User: How can a small helical binder cover a surface where greasy side chains sit among charged ones? The target is 4a-hydroxytetrahydrobiopterin dehydratase from Rhodotorula.

Target: MLAHVLSRQHGARVLSSVTQRMSSTSNAALRRQLASPESLEGLQQKGWIVASGPGEGTQKLTRDYKFPNFIEAWGFMSRVAIWAEKLNHHPEWSNVYNRVSIALTTHDEGNRLTALDVKMADRIEQLAGEQAS

Starting minibinder: DDSDRDRLEIIRQVLKVFAEILGDVGEALADDDDDDDDADDDDSRERIIELAIELFEEYLELLRRALAAQQ

Folding the sequences together gives this model.
Amino acid sequence: MLAHVLSRQHGARVLSSVTQRMSSTSNAALRRQLASPESLEGLQQKGWIVASGPGEGTQKLTRDYKFPNFIEAWGFMSRVAIWAEKLNHHPEWSNVYNRVSIALTTHDEGNRLTALDVKMADRIEQLAGEQAS
Amino acid sequence: DDSDRDRLEIIRQVLKVFAEILGDVGEALADDDDDDDDADDDDSRERIIELAIELFEEYLELLRRALAAQQ
């Protein structure tokens, strides 16, 4: 009885742990994972720039957007803010009338680019594409 | 005539942004891909809702100002 119970619980526990590790990655884990060159290249093809940060060895992922007017630029920023709160990952950004400048980096990783920067940039790019259509 | 059309277009744009923010709020609150456990999810949801309320108050004020400019 004891070996039967332990075997079932042990097997179920191990399978659950492996499945969880293989099927999903938390935002906390993405914050610690450096961005792959392939993911950065994909964003660069969409107009993102990988730039040097303020210190040696630091990087920023930057993008500039232009909208027809301030209401649409502010609307875009409002939508981005919702997702910044969801990811707990907030851009450095500025707005001048109809222009929005965005920079992403992961401060906790020494201002390097992480998979979370890529995830945030992908969402920003999706929102920008919806507004342009 | 052109003034009325411009005012209606501003109102339409504000309402469109309002609807889009609601869509993002709904999607963000339903998204389980981040952390599906109890850790900081309640705090994240509360912060999203509070931010959405502040944004809606700003857009409501823009609409009130547009209506008042009919003076």

Advisor: It has to bury nonpolar groups without stranding charges away from water or a partner. All structures and binding effects here are computed, not measured.

User: The first candidate carries D24T, D35S, I48D and E58Y. On binder helix 1, D24 salt-bridges target R79 and hydrogen-bonds to W83, while D35 grazes target S26. On helix 2, I48 lies against target E85 and K86, and E58 grazes target W74. These mutations would impair recognition. True?

Advisor: True, predicted recognition is severely impaired. No reliable pose emerges, so the new contacts are unknown. Losing the R79 pairing, or putting an acid beside target E85, could be responsible.

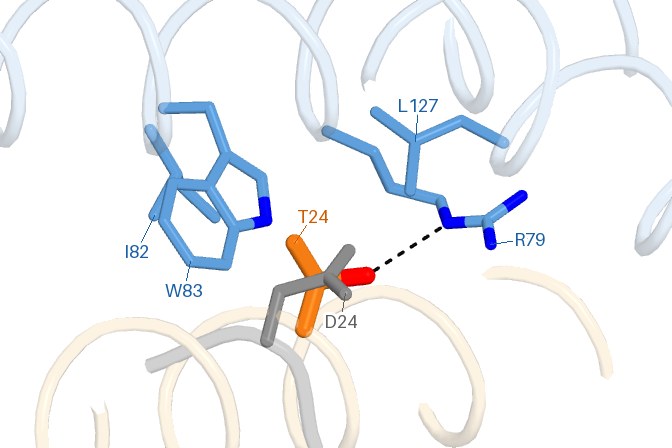
D24T near target R79, I82, W83 and L127, with the old side chain gray, the new orange and target residues blue. Here and below, any dashes link polar atoms that lie close in one sampled model; the text counts only contacts that most of the models share.

User: Do E20Q, D31E and E58Q impair binding? Binder E20 pairs with target R79, D31 touches target K86, and E58 grazes target W74.

Advisor: No, predicted binding improves, and this becomes the working design. Q20 still rests on target R79, E31 reaches target W83 and salt-bridges R123, and Q58 hydrogen-bonds to target W74. Glutamate's extra reach may help, though no mutation is tested alone.

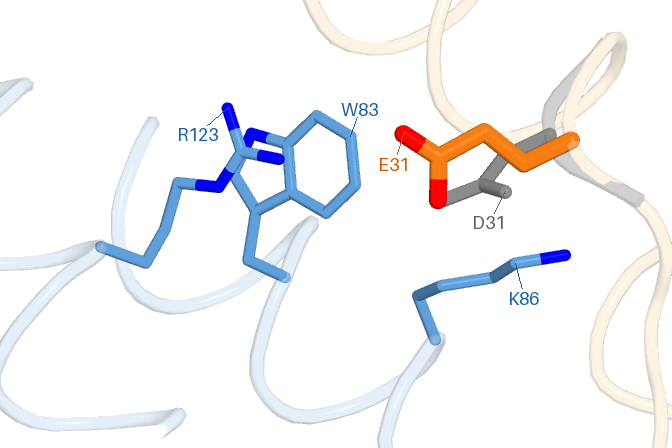
D31E with target W83, K86 and R123.

User: Indicate whether A28L with L55T raises, lowers or preserves binding. A28 sits against target W83 and K86, and L55 against target S78.

Advisor: It sharply lowers predicted binding. L28 keeps its neighbors but loses a backbone hydrogen bond with target K86, and T55 hardly reaches target S78. Binder I21, D24 and V25 lose packing, suggesting that leucine wedges helix 1 away.

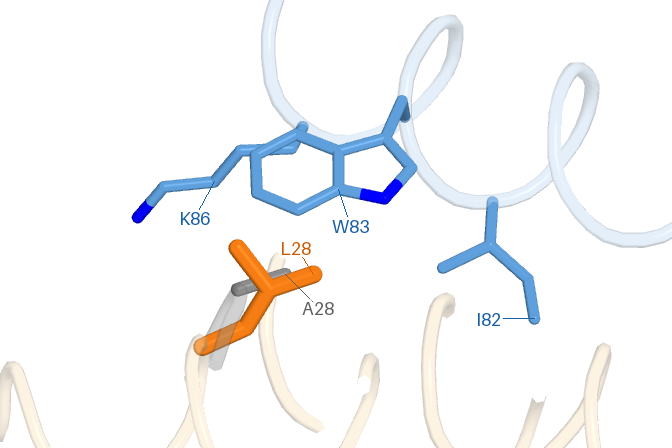
A28L with target I82, W83 and K86.

User: I'm tempted to drop the candidate with D24A, D35S, L51S and Y59I. D24 engages target R79 and W83, D35 the target's N27 backbone, L51 target A81 and I82, and Y59 target W74 and S78. Would I miss a better binder?

Advisor: No, drop it; predicted binding declines steeply. In a shifted pose, A24 cannot salt-bridge target R79, S51 scarcely makes contact, and I59 offers target S78 no hydrogen bond. These losses probably add up.

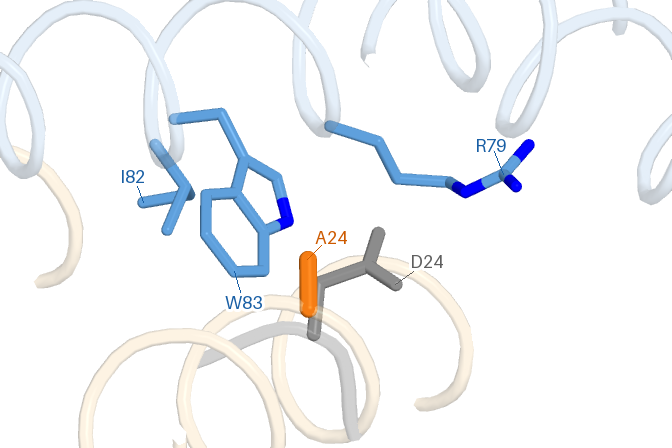
D24A with target R79, I82 and W83, the old binder overlaid on the new pose.

User: Take D32L, S44R, E46R and Y59H. D32 grazes target K86, S44 rests on it, E46 has no steady partner, and Y59 meets target W74 and S78. Recognition would suffer. True?

Advisor: Not true; predicted recognition improves, making this the working design. The pose shifts, L32 leans on target K86, and R44 salt-bridges target E85, bonds to its backbone and touches K86 and N88. H59 retains tyrosine's contacts. A fuller grip on this end of the target helix plausibly helps.

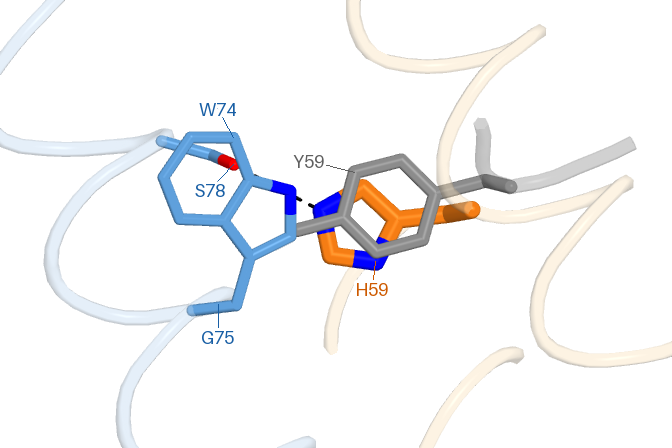
Y59H with target W74, G75 and S78.

User: Do I21Q, E31Q, D40H and R44Y impair binding? I21 covers target S78 and I82, E31 pairs with target K86 and R123, D40 is free, and R44 holds target E85.

Advisor: Yes, modelled binding is greatly impaired. Q21 hydrogen-bonds to target S78 and Y44 to target N88, but the salt bridges from positions 31 and 44 vanish as the pose moves. The new bonds apparently cannot repay the lost packing and charge pairing.

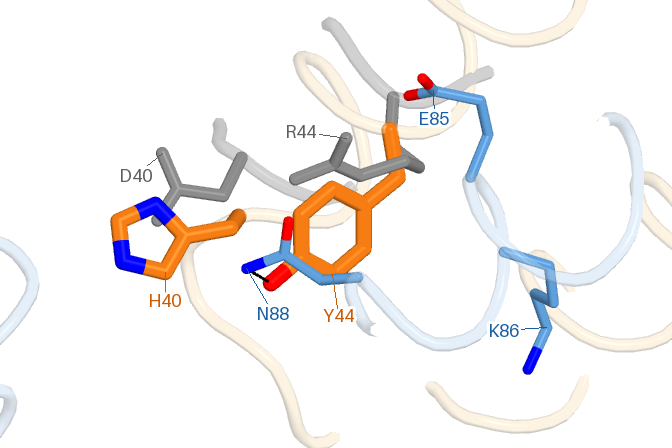
R44Y and D40H with target E85, K86 and N88, the old binder overlaid on the new pose.

User: Do Q13Y, A28K and D36F raise, lower or preserve binding? Q13 hydrogen-bonds to target N69, A28 abuts target W83 and K86, and loop residue D36 pairs with target R21.

Advisor: They lower predicted binding greatly. Y13 finds target I71, E72 and Q131, but K28 and F36 lack steady partners. Helix 1 again loses packing, possibly because position 28 has little room.

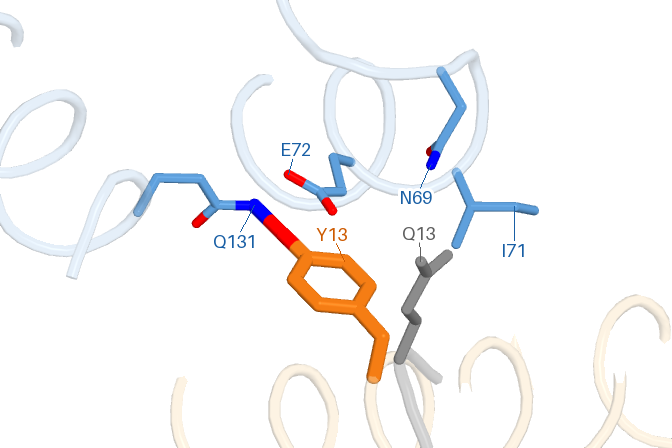
Q13Y with target N69, I71, E72 and Q131.

User: Would dropping I10Y with R44M mean missing a better binder? I10 touches target I71, and R44 engages target E85, K86 and N88.

Advisor: No, predicted binding declines. Y10 still touches target I71, while M44 keeps only target K86, and binder H59 loses its contacts in the shifted pose. Methionine's inability to pair with target E85 is a likely contributor.

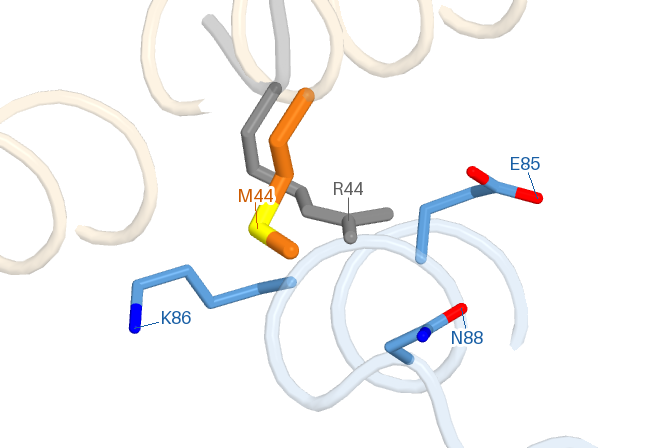
R44M with target E85, K86 and N88.

User: V17Q, D36W and H59N would impair recognition. True? V17 lies over target G75, D36 pairs with target R21, and H59 meets target W74 and S78.

Advisor: True, predicted recognition weakens. Q17 adds a hydrogen bond to the target's I71 backbone, but W36 only brushes target R21. N59 skims target W74 and misses S78, so asparagine may be too small here.

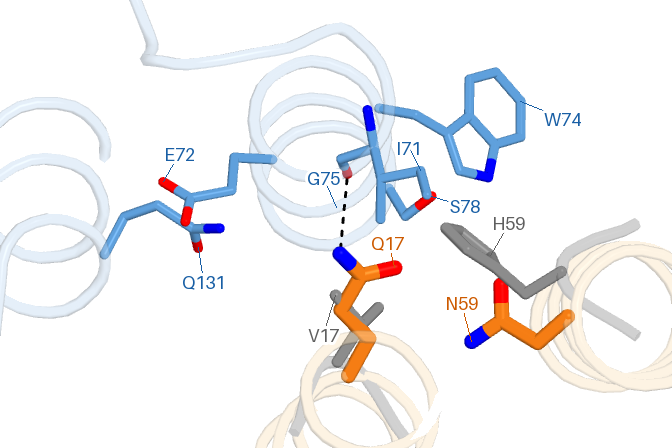
V17Q and H59N with target I71, E72, W74, G75, S78 and Q131.

User: Do V17I, V25T, D36E and D37G impair binding? V17 covers target G75, V25 touches target I82, D36 pairs with target R21, and loop residue D37 is free.

Advisor: No, predicted binding is left about intact, and the working design stays. I17 adds target I71, while T25 only brushes target I82 and E36 loses the salt bridge. Gains may offset losses, or the loop pairing may matter little.

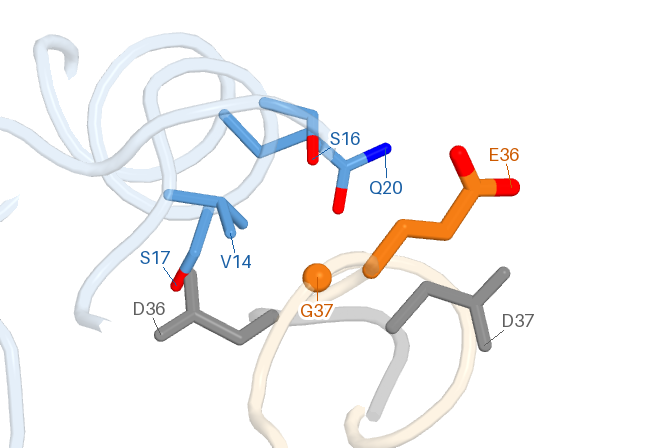
D36E and D37G with target V14, S16, S17 and Q20, the old binder overlaid on the new pose.

User: Indicate whether E27L, E31R, D37L and D38G raise, lower or preserve binding. Both glutamates touch target W83 and pair with R123, E31 also with target K86. Neither aspartate has a steady partner.

Advisor: They roughly preserve predicted binding and are not adopted. L27 stays on target W83, while R31 sits near the like-charged target R123. The contacts don't explain this tolerance, but those salt bridges seem dispensable.

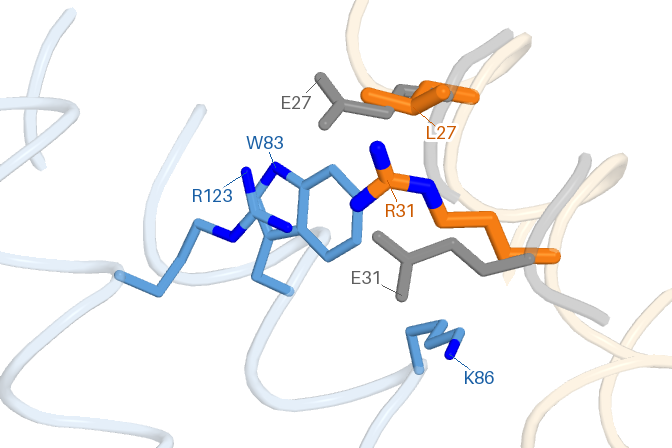
E31R and E27L with target W83, K86 and R123.

User: Would I miss a better binder by skipping D24N, E31D, D38E and L55R? D24 engages target R79, I82 and W83, E31 reaches target W83, K86 and R123, D38 is free, and L55 covers target S78 and I82.

Advisor: No, expected binding falls steeply. N24 keeps the hydrogen bond to target W83 but not the R79 salt bridge, D31 touches only target K86, and R55 only target S78. Neutralizing position 24, or adding charge at a nonpolar contact, could each be costly.

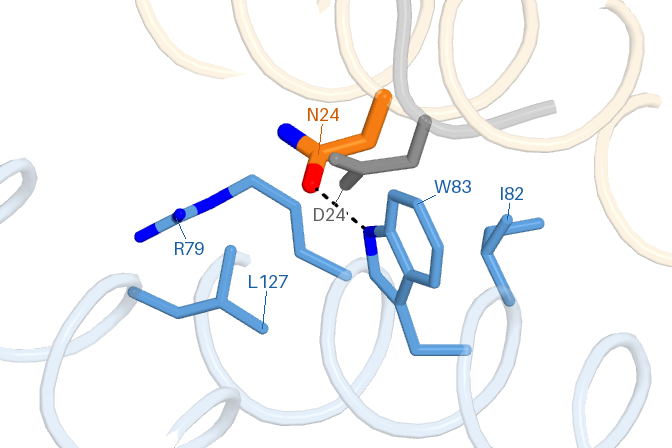
D24N with target R79, I82, W83 and L127.

User: Q20Y, V25Y and D37Q would impair recognition. True? Q20 rests on target R79, V25 on target I82, and D37 is free.

Advisor: True, predicted recognition is much poorer. Y20 adds contacts with target E130 and Q131, yet Y25 hardly meets target I82 and the pose moves. The ring may not fit where valine does.

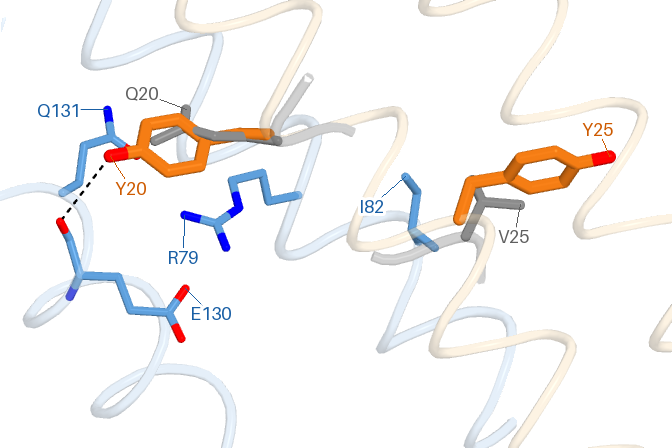
Q20Y and V25Y with target R79, I82, E130 and Q131, the old binder overlaid on the new pose.

User: Do E27R, D35E, D37L and L55V impair binding? E27 pairs with target R123, D35 with target K86, D37 is free, and L55 covers target S78 and I82.

Advisor: No, computed binding holds about steady, so the working design is unchanged. R27 approaches target R79 and R123 but pairs with E130, perhaps offsetting the repulsion. E35 keeps its salt bridge, and V55 just grazes target S78.

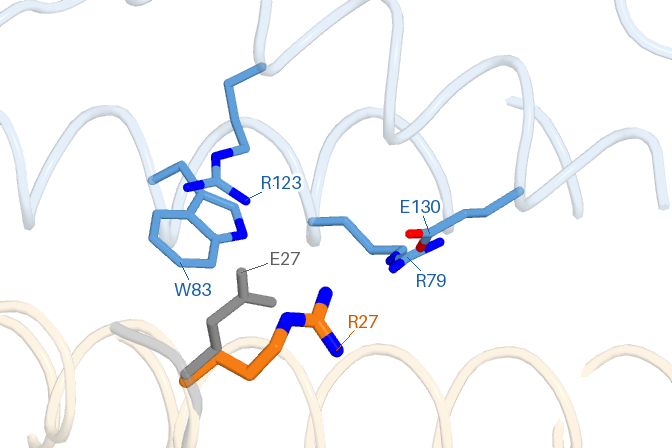
E27R with target R79, W83, R123 and E130.

User: Does V14W with F18M raise, lower or preserve binding? On helix 1, V14 grazes target I71 and F18 makes no lasting target contact.

Advisor: It raises predicted binding and becomes the working design. Direct contacts don't explain why, since W14 still only grazes target I71 and M18 has no steady partner. The pose shifts and binder L62 settles on I71, so the effect may be indirect.

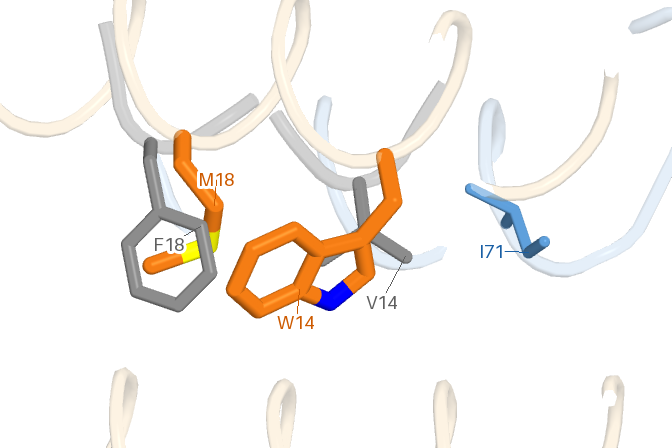
V14W and F18M with target I71.

User: I'm tempted to drop V17N, D24Q, A28T and L62M. V17 covers target G75, D24 engages target R79 and W83, A28 abuts target W83 and K86, and L62 touches target F70 and I71. Would I miss a better binder?

Advisor: No, predicted binding declines. N17 hydrogen-bonds to target I71 and Q131, T28 trades target W83 for I82, and M62 adds target W74. Q24 hydrogen-bonds to target R79, which probably cannot replace a salt bridge.

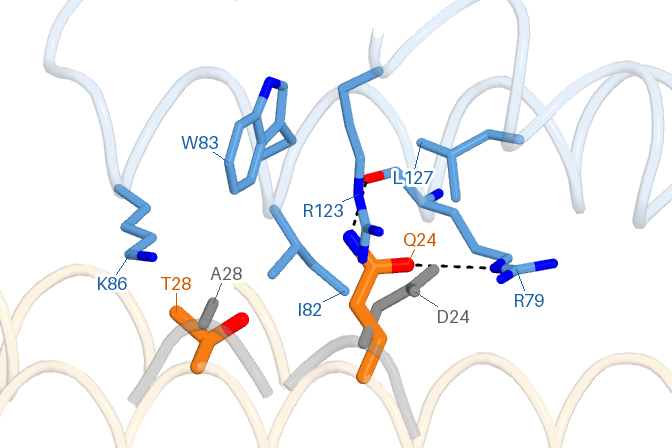
D24Q and A28T with target R79, I82, W83, K86, R123 and L127.

User: Which design is best overall?

Advisor: The one combining V14W, F18M, E20Q, D31E, D32L, S44R, E46R, E58Q and Y59H. It is predicted to bind far better than the start, with a confidently modelled interface.

Final sequence: DDSDRDRLEIIRQWLKVMAQILGDVGEALAELDDDDDDADDDDRRRRIIELAIELFEQHLELLRRALAAQQ

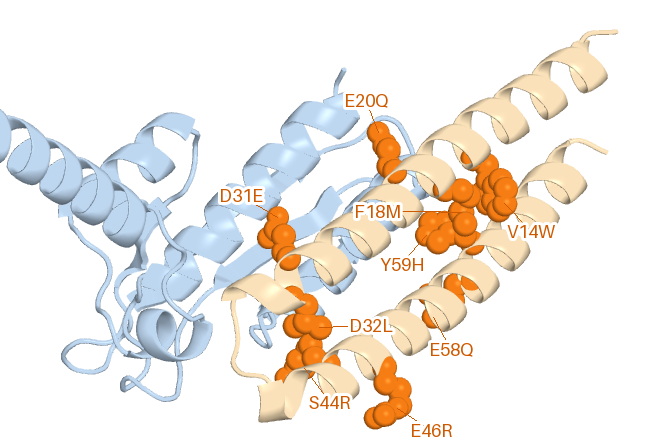
The final complex, with the target pale blue, the binder pale orange and side chains that differ from the start as orange spheres.

User: What does this target want from a binder?

Advisor: The predictions favor two helices covering the target from I71 to K86, though grouped mutations make each position's preference an inference. On binder helix 1, they favor aspartate at 24 for target R79 and W83, a small alanine at 28, and compact, mostly nonpolar side chains at 17, 21 and 25. W14 and M18 are favored as a pair.

On helix 2, they favor arginine at 44 for target E85, aliphatic residues at 48, 51 and 55, and a hydrogen-bonding ring at 59 for target W74 and S78. Charges at binder 27 and 31 look negotiable, as does loop position 37. The predictions argue against enlarging 28, neutralizing 24 or 44, putting a bulky ring at 25, or trading nonpolar packing for extra hydrogen bonds.